# Side-chain substitutions in a minibinder against a glutathione S-transferase domain protein

The target is a glutathione S-transferase N-terminal domain-containing protein from Pseudomonadota.

Target sequence: MKLISALPSPFVRKVRIALIEKGIRFTTVVDNPWSVDCEVARHNPLGKVPTLILDDGRILYDSKVIVGFLETLNREPRLLPDEPSLRVEHRQIEALADSVCDAVVLIVQERARSPDLQSQDWIHRQFGKVESGVAEAARVLGTRSLYIANQFGLADVAVGCMLGYLDLRLAEFRWRERHANLVTLAEKLARRSSFAQSLPEAQPLREVR

Starting binder sequence: SREERERAFEELARESSEYSRAILEAAQRGDYEAAARLSEEEWRRVQEEAYRKFGDPGMWEVIYYLFV

A model of the two together, with the target as the first chain:
């Protein structure tokens, strides 16, 4: 399997964590608009990452579809339980976390525009979504160690990726100072090899000569 | 050439990855001022290098791929 990726993407990181947790072999290909390898990723009609290329040439996107596909492979650990109501809860929390990440993306994109073209009202609106969404993630977790049934799963993965993305692209939000229970969760998740191995590398990304 | 642009992008992506690791480590230890300084430094370096190597609008495509 090949995973077309961008290293800062929390959506890519969800897929990487799922693959690592399940012991599935994959190669990472950095999305590069000037690379021949990126021509395969352009078969995604939205041109977005993550995109998973299967060994038989099938192409899957987006991150929710890819994680859902990985759950069909019957590889342990399961990130979604069999109980339908618990599956819905996992997916609801994933949707919350992903929507916070979407708001951060919109802030980053607006800040990339020339200063005189930037809308501060738009940035404030998106920042408000981050505040509300992270507060809801903290409220739902409450005093629990993990989101659902004391079992590591998709909700924990998605929130963990959201928190890492906030650190990377919206550090001024200082979510640790706001939500102590999320700090406890993030520290627990950071001890998993899948979270440690999905951090950006400090080494060259060039692979083949 | 396309090959030269491919290599230039890969080098910028590598540098951005190093910045990203450092930003995350600073934030994890609660040093948000260091995280902010590293983010500003990365932004400046990548914008300057991307403009020089790719021009406009190529610079904005590089920015999108590395920051978004």
């Amino acid at each position: 399997m090949k995973l077309i990726s961008a290293l800062p993407s929390p959506f890519v990181r969800k897929v990487r964590i799922a693959l690592i947790e399940k012991g599935i072999r994959f190669t990472t290909v950095v999305d590069n608009p000037w690379s021949v390898d990126c021509e395969v990723a352009r078969h995604n009609p939205l041109g977005k990452v993550p995109t998973l290329i299967l060994d038989d040439g099938r192409i899957l996107y987006d991150s929710k579809v890819i994680v859902g596909f990985l759950e069909t492979l019957n590889r342990e650990p399961r990130l979604l339980p069999d109980e339908p109501s618990l599956r819905v809860e996992h997916r609801q929390i994933e949707a919350l976390a992903d929507s916070v990440c979407d708001a951060v993306v919109l802030i980053v994109q607006e800040r990339a525009r020339s200063p005189d073209l930037q809308s501060q009202d738009w940035i404030h609106r998106q920042f408000g979504k981050v505040e509300s969404g992270v507060a809801e993630a903290a409220r739902v977790l409450g005093t629990r160690s993990l989101y659902i049934a004391n079992q590591f799963g998709l909700a924990d993965v998605a929130v963990g990726c959201m928190l890492g993305y906030l650190d990377l692209r919206l550090a001024e939000f200082r979510w640790r100072e706001r939500h102590a229970n999320l700090v406890t969760l993030a520290e627990k998740l950071a001890r998993r090899s899948s979270f440690a191995q999905s951090l950006p590398e400090a080494q060259p990304l060039r692979e083949v000569r | 050439s396309r090959e030269e642009r491919e290599r230039a992008f890969e080098e910028l992506a590598r540098e951005s990855s190093e910045y990203s690791r450092a930003i995350l480590e600073a934030a994890q230890r609660g040093d948000y001022e260091a995280a902010a300084r590293l983010s500003e430094e990365e932004w400046r370096r990548v914008q300057e290098e991307a403009y020089r190597k790719f021009g406009d609008p190529g610079m904005w495509e590089v920015i999108y791929y590395l920051f978004v």

All structures and changes in binding described here are computed, not measured.

## 1. Positions 27, 60 and 65

The model suggests that A to R at binder position 27, W to M at 60 and Y to L at 65 leave affinity far lower than in the starting design, the initial baseline. R27 forms a salt bridge with target D167, but gives up a backbone hydrogen bond to target R176 and sits near its like charge. In helix 3, M60 still touches target A112, while L65 keeps target P33 and loses D31. Repulsion and reduced packing may both contribute.

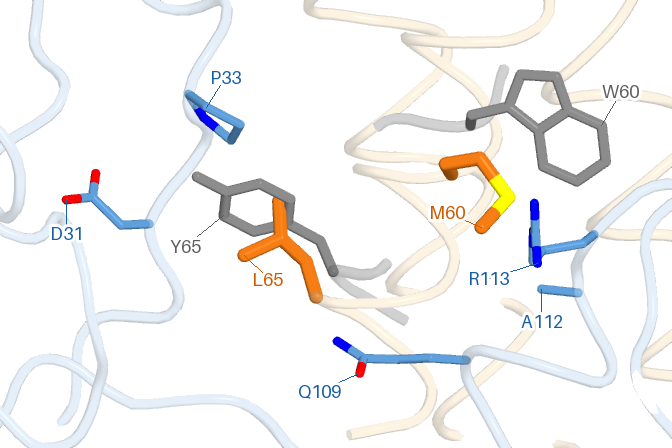
Y to L at 65 and W to M at 60 near target D31, P33 and A112, with old side chains gray, new ones orange and target residues blue. Only one of the repeated predictions is pictured each time, with dashes for its possible hydrogen bonds; the description keeps to bonds found in a majority of the models.

## 2. Positions 5, 27 and 54

Given R to F at position 5, A to W at 27 and F to I at 54, predicted binding drops sharply. In the baseline, binder R5 and F54 rest against target W34, and A27 against target D167. The variant cannot be placed reliably, so its contacts offer no explanation.

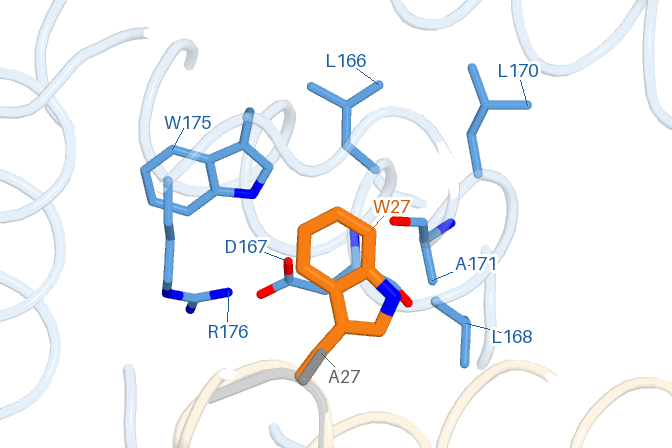
A to W at 27, overlaid on the baseline pose, near target D167 and R176.

## 3. Positions 2, 32 and 54

With R to L at position 2, Y to L at 32 and F to M at 54, recognition of the target is expected to deteriorate greatly. Binder L2 touches target V36, but lacks the arginine's salt bridge to E39 and its hydrogen bond and packing with W34. M54 also leaves target W34, and L32 loses target A171. Thinner coverage of W34 is a plausible cause, though untested on its own.

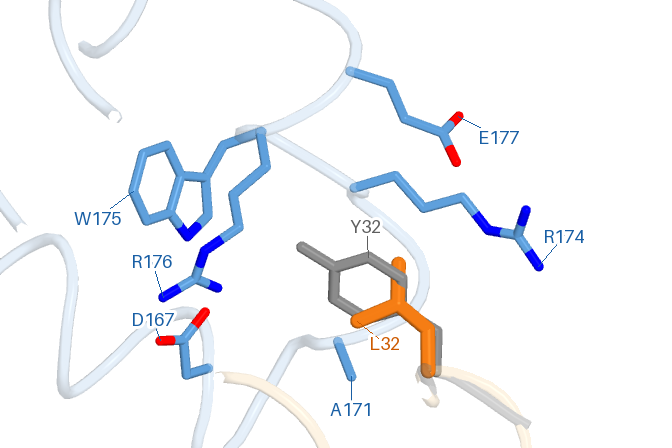
Y to L at 32, near target A171 and R174.

## 4. Positions 5, 24 and 65

Modelled engagement of the target wanes steeply with R to H at position 5, L to E at 24 and Y to F at 65. Binder H5 stays on target W34. Of the leucine's target partners D167, L168 and P200, E24 retains only L168, and a carboxylate probably suits this partly greasy, partly acidic patch poorly. F65 makes no consistent contact, and the binder shifts its pose.

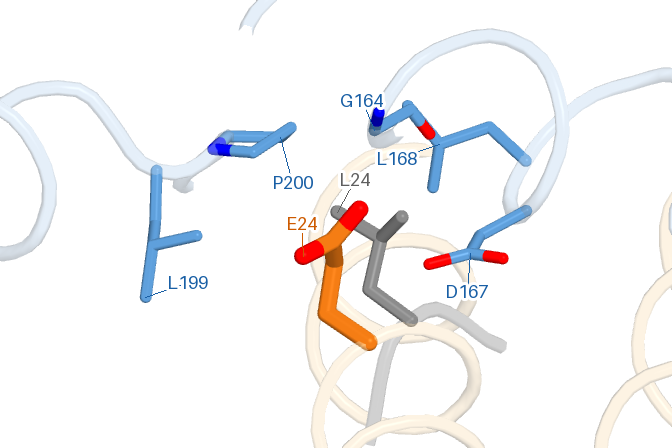
L to E at 24, near target D167, L168 and P200.

## 5. Position 63

For I to V at position 63, the predicted verdict on binding is about steady. Either side chain only grazes target A112, so removing a methyl group apparently matters little. The salt bridge from binder E10 to target R206 disappears without evident cost. The baseline keeps I63.

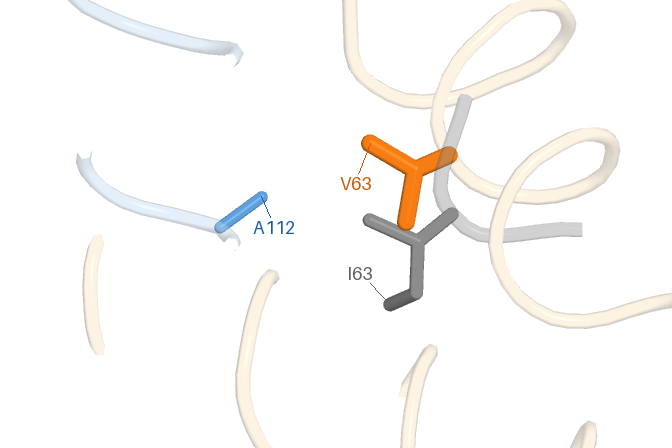
I to V at 63, beside target A112.

## 6. Positions 33 and 65

The model suggests that E to I at position 33 and Y to F at 65 leave affinity far lower. Binder E33, in helix 2, has no lasting target contact, whereas Y65 lies against target D31 and P33. No dependable pose emerges. The missing tyrosine hydroxyl is a suspect, but the loss of a charged residue at 33 could also matter.

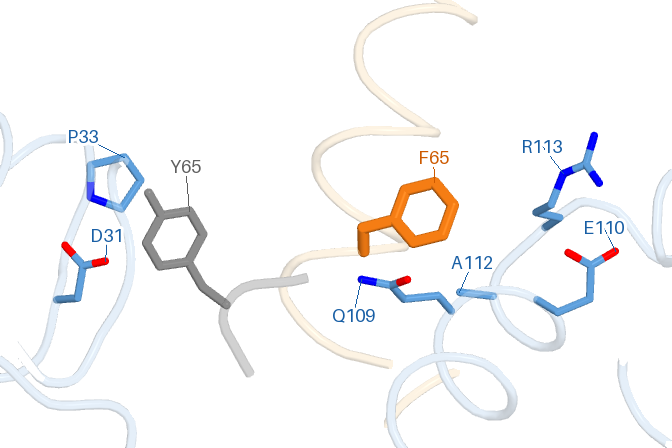
Y to F at 65, overlaid on the baseline pose, near target D31 and P33.

## 7. Position 32

Given Y to L at position 32 alone, predicted binding drops. The helix 2 tyrosine spans target A171 and R174, while leucine keeps R174 and trades A171 for E177. Elsewhere, binder E10 and E61 lose target R206 and P33, respectively. A broad aromatic ring probably covers this loop better than a shorter, branched side chain.

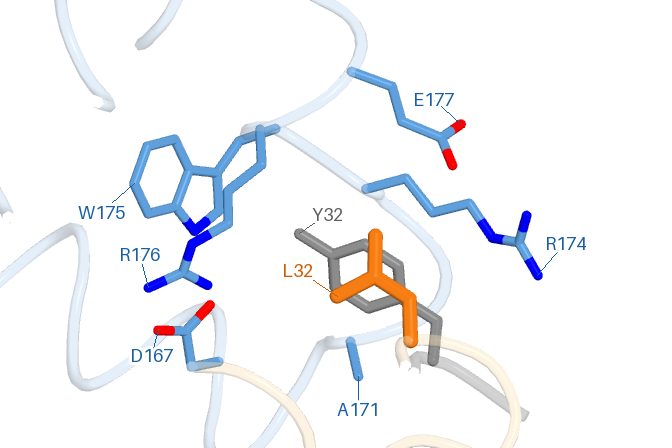
Y to L at 32, near target A171, R174 and E177.

## 8. Position 47

With Q to V at position 47, recognition is expected to improve, and this variant becomes the baseline. Neither residue at this helix 2 site holds a stable target contact. Elsewhere, binder Y32 gains packing and a hydrogen bond with target R176, binder R2 bonds to the backbone of target S35, and binder S20 leaves target P200. The benefit seems indirect, and the contacts do not show how it arises.

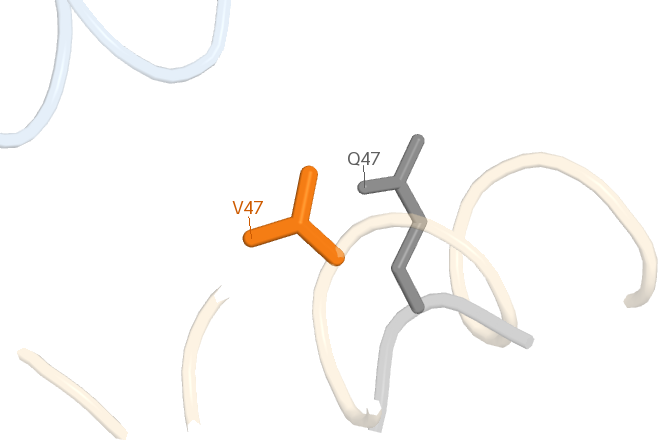
Q to V at 47, with no target residue close enough to draw.

## 9. Position 68

Computed engagement wanes with V to F at position 68, the binder's C-terminus. Valine touches target V105, and the ring extends to V108 and Q109, but binder Y32 loses its hold on target R176. The bulkier residue may disturb how the binder sits, despite its wider local contact.

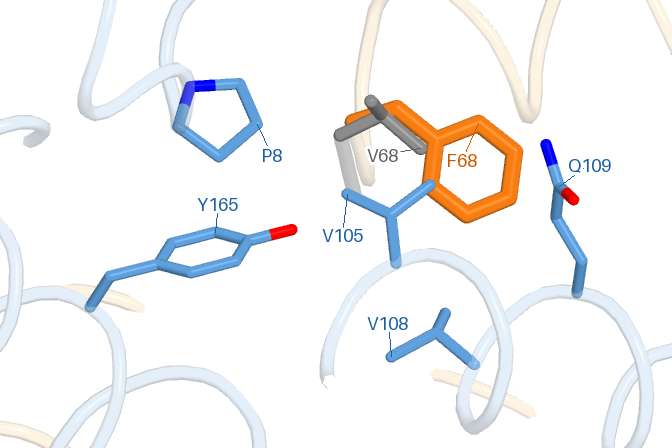
V to F at 68, near target V105, V108 and Q109.

## 10. Positions 18, 65 and 67

For E to W at position 18, Y to E at 65 and F to W at 67, the predicted verdict is much worse binding. Binder position 18 stays out of regular contact. E65 replaces packing on target D31 and P33 with a negative charge near D31, a likely repulsion. W67 keeps target V108 and R169 but loses a backbone hydrogen bond to Y165, and binder Y32 again leaves target R176.

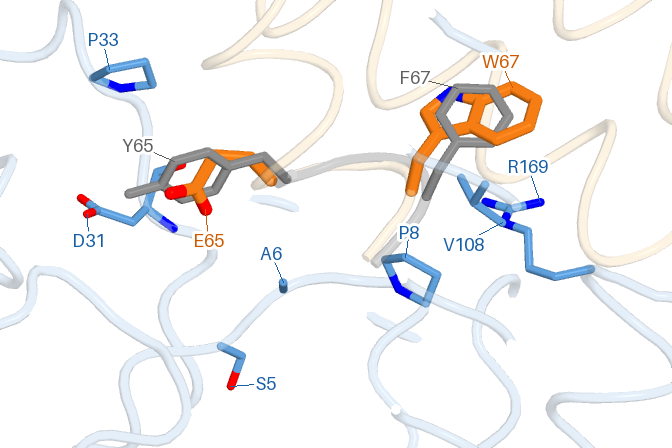
F to W at 67 and Y to E at 65, near target D31, P33, V108 and R169.

## 11. Position 64

The model suggests that Y to E at position 64 leaves affinity lower than before. The helix 3 tyrosine lies against target V49 and hydrogen-bonds to its backbone, whereas glutamate merely brushes target Q109. The shorter side chain probably lacks the reach and nonpolar surface that this site needs.

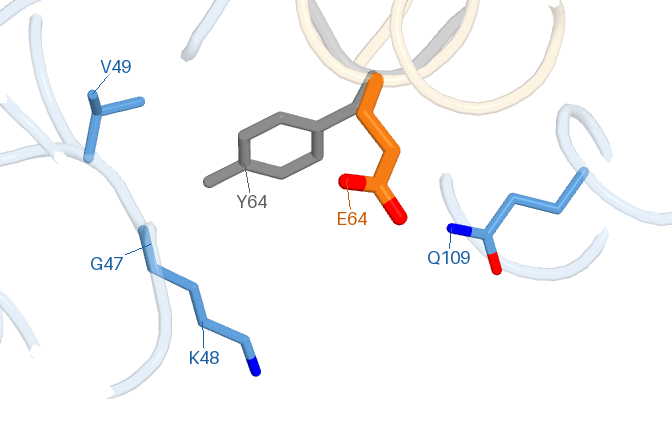
Y to E at 64, near target K48, V49 and Q109.

## 12. Positions 36 and 67

Given A to V at position 36 and F to L at 67, predicted binding rises, and both substitutions join V47 in the baseline. Binder V36 fills out the alanine's marginal contact with target A171 and reaches E172. L67 gives up the ring's packing on target V108 and R169 and the backbone bond to Y165, but keeps the one to R169. Binder Y65 gains a main-chain hydrogen bond with target L7. Either substitution could underlie this apparently better fit.

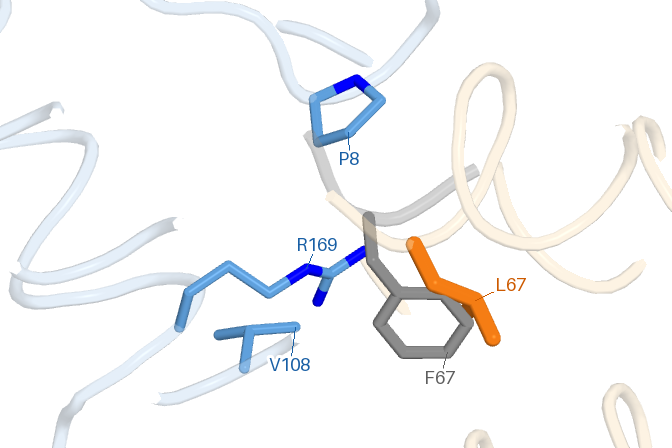
F to L at 67, near target V108 and R169.

## 13. Position 68

With V to F at position 68 on the updated baseline, recognition is expected to deteriorate. The ring moves from target V105 to V108 and Q109, keeping the backbone bond to Y165, while binder E10 loses packing on target R206. Agreement with variant 9 suggests that the terminus suits the compact valine better.

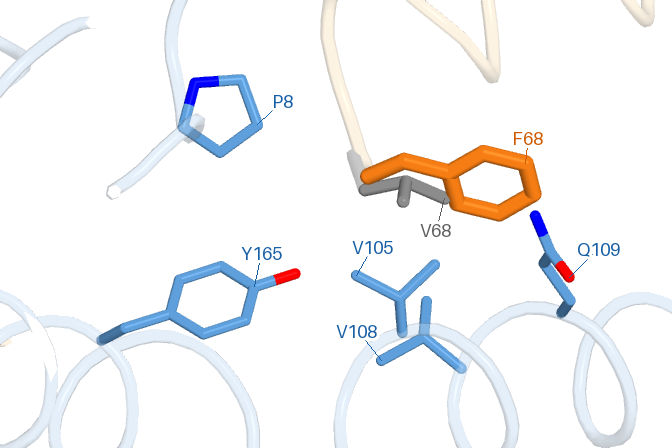
V to F at 68, near target V105, V108, Q109 and Y165.

## 14. Positions 5, 64 and 68

Modelled engagement wanes with R to Q at position 5, Y to H at 64 and V to R at 68. Binder Q5 stays on target W34, but H64 loses target V49. R68 keeps target V105 and switches its backbone bond from Y165 to S9, while binder E10 and R14 release target R206 and L205. The loss at V49 echoes variant 11 and may explain part of the decline.

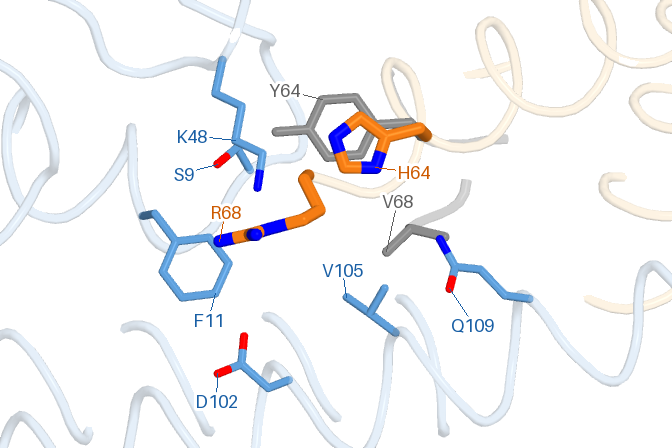
V to R at 68 and Y to H at 64, with the baseline overlaid on the new pose, near target S9, K48 and V105.

## 15. Position 20

For S to I at position 20, the predicted verdict is far worse binding. The helix 1 serine sits at the edge of contact with target L7, L168, P200 and E201. The variant has no trustworthy pose, so crowding of this space by isoleucine is only an inference.

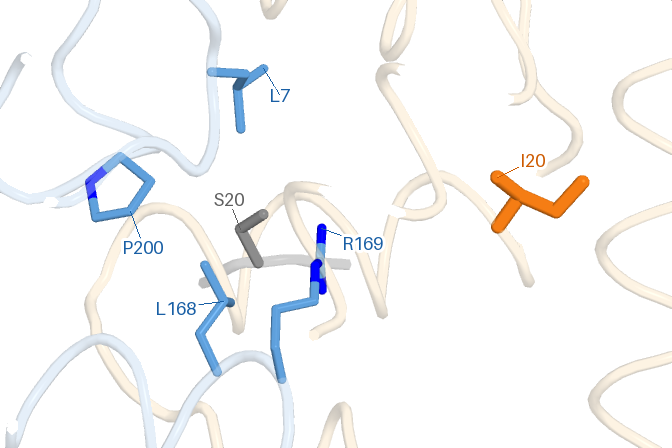
S to I at 20, overlaid on the baseline pose, near target L7, L168 and P200.

## 16. Positions 24 and 54

The model suggests that L to K at position 24 and F to W at 54 leave affinity far lower. Binder K24 abandons target D167, L168 and P200 for L199 and a salt bridge with E201, while W54 stays on target W34. Together with variant 4, this hints that either charge is a poor replacement for leucine, though neither is tested alone.

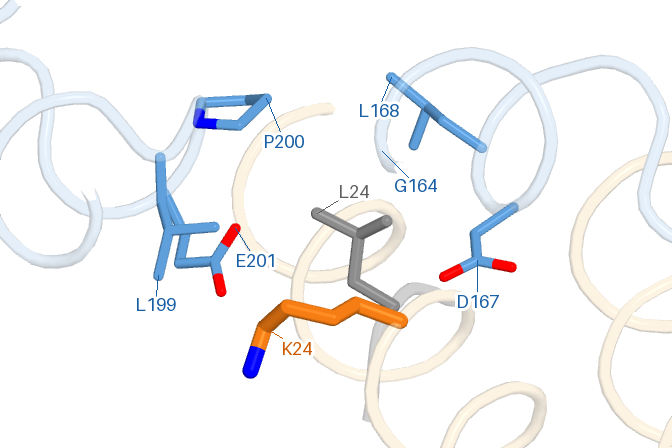
L to K at 24, near target D167, L168, P200 and E201.

## 17. Positions 5, 27 and 43

Given R to K at position 5, A to Q at 27 and W to L at 43, predicted binding rises, and all three are kept. Binder K5 stays on target W34. Q27 loses the bond to target R176 but hydrogen-bonds to the backbone of D167, without the positive charge of R27 in variant 1. L43 exchanges target V108 for R111 and keeps A112, which binder V47 and I63 now also touch. The smaller leucine may let these helices settle closer, but no single substitution can be credited.

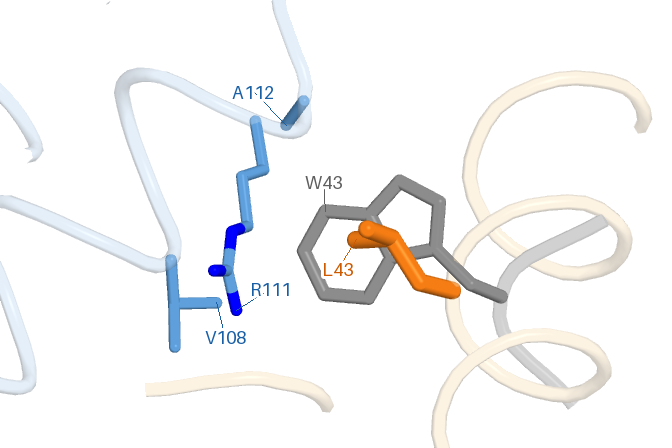
W to L at 43, near target V108, R111 and A112.

## Final design and target preferences

Variant 17 is the best design overall, carrying K5, Q27, V36, L43, V47 and L67. Its interface is modelled with confidence, and its predicted binding is far better than that of the starting design.

Final binder sequence: SREEKERAFEELARESSEYSRAILEAQQRGDYEAAVRLSEEELRRVVEEAYRKFGDPGMWEVIYYLLV

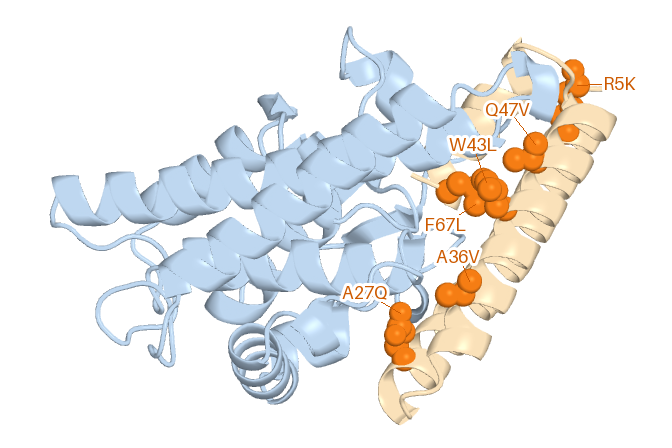
The final complex, with the target pale blue, the binder pale orange and side chains that differ from the start as orange spheres.

The predictions favor a binder that surrounds target W34, here with aromatic F9 and F54, nonpolar V62 and the long side chains at 2, 5 and 6. They favor a small residue at binder position 20 and tyrosines at 32 and 64, against target R174 and V49. The C-terminal stretch bonds through its backbone to target R169 and Y165, and does best ending in valine. These preferences at 20, 32, 64 and 68 rest on single substitutions, as does the gain from valine at 47.

Combined substitutions give weaker support for binder Y65 on target D31 and P33, L24 and a neutral Q27 by target D167 and L168, and aliphatic residues at 36, 43 and 67. Binder E10 and E42 form salt bridges with target R206 and R169 but are never varied.

The predictions argue against added bulk at binder positions 20 and 68 and, more tentatively, against charge at 24 or like charges beside target D31 and R176. Neither a new salt bridge nor wider contact ensures better predicted binding when existing interactions are lost.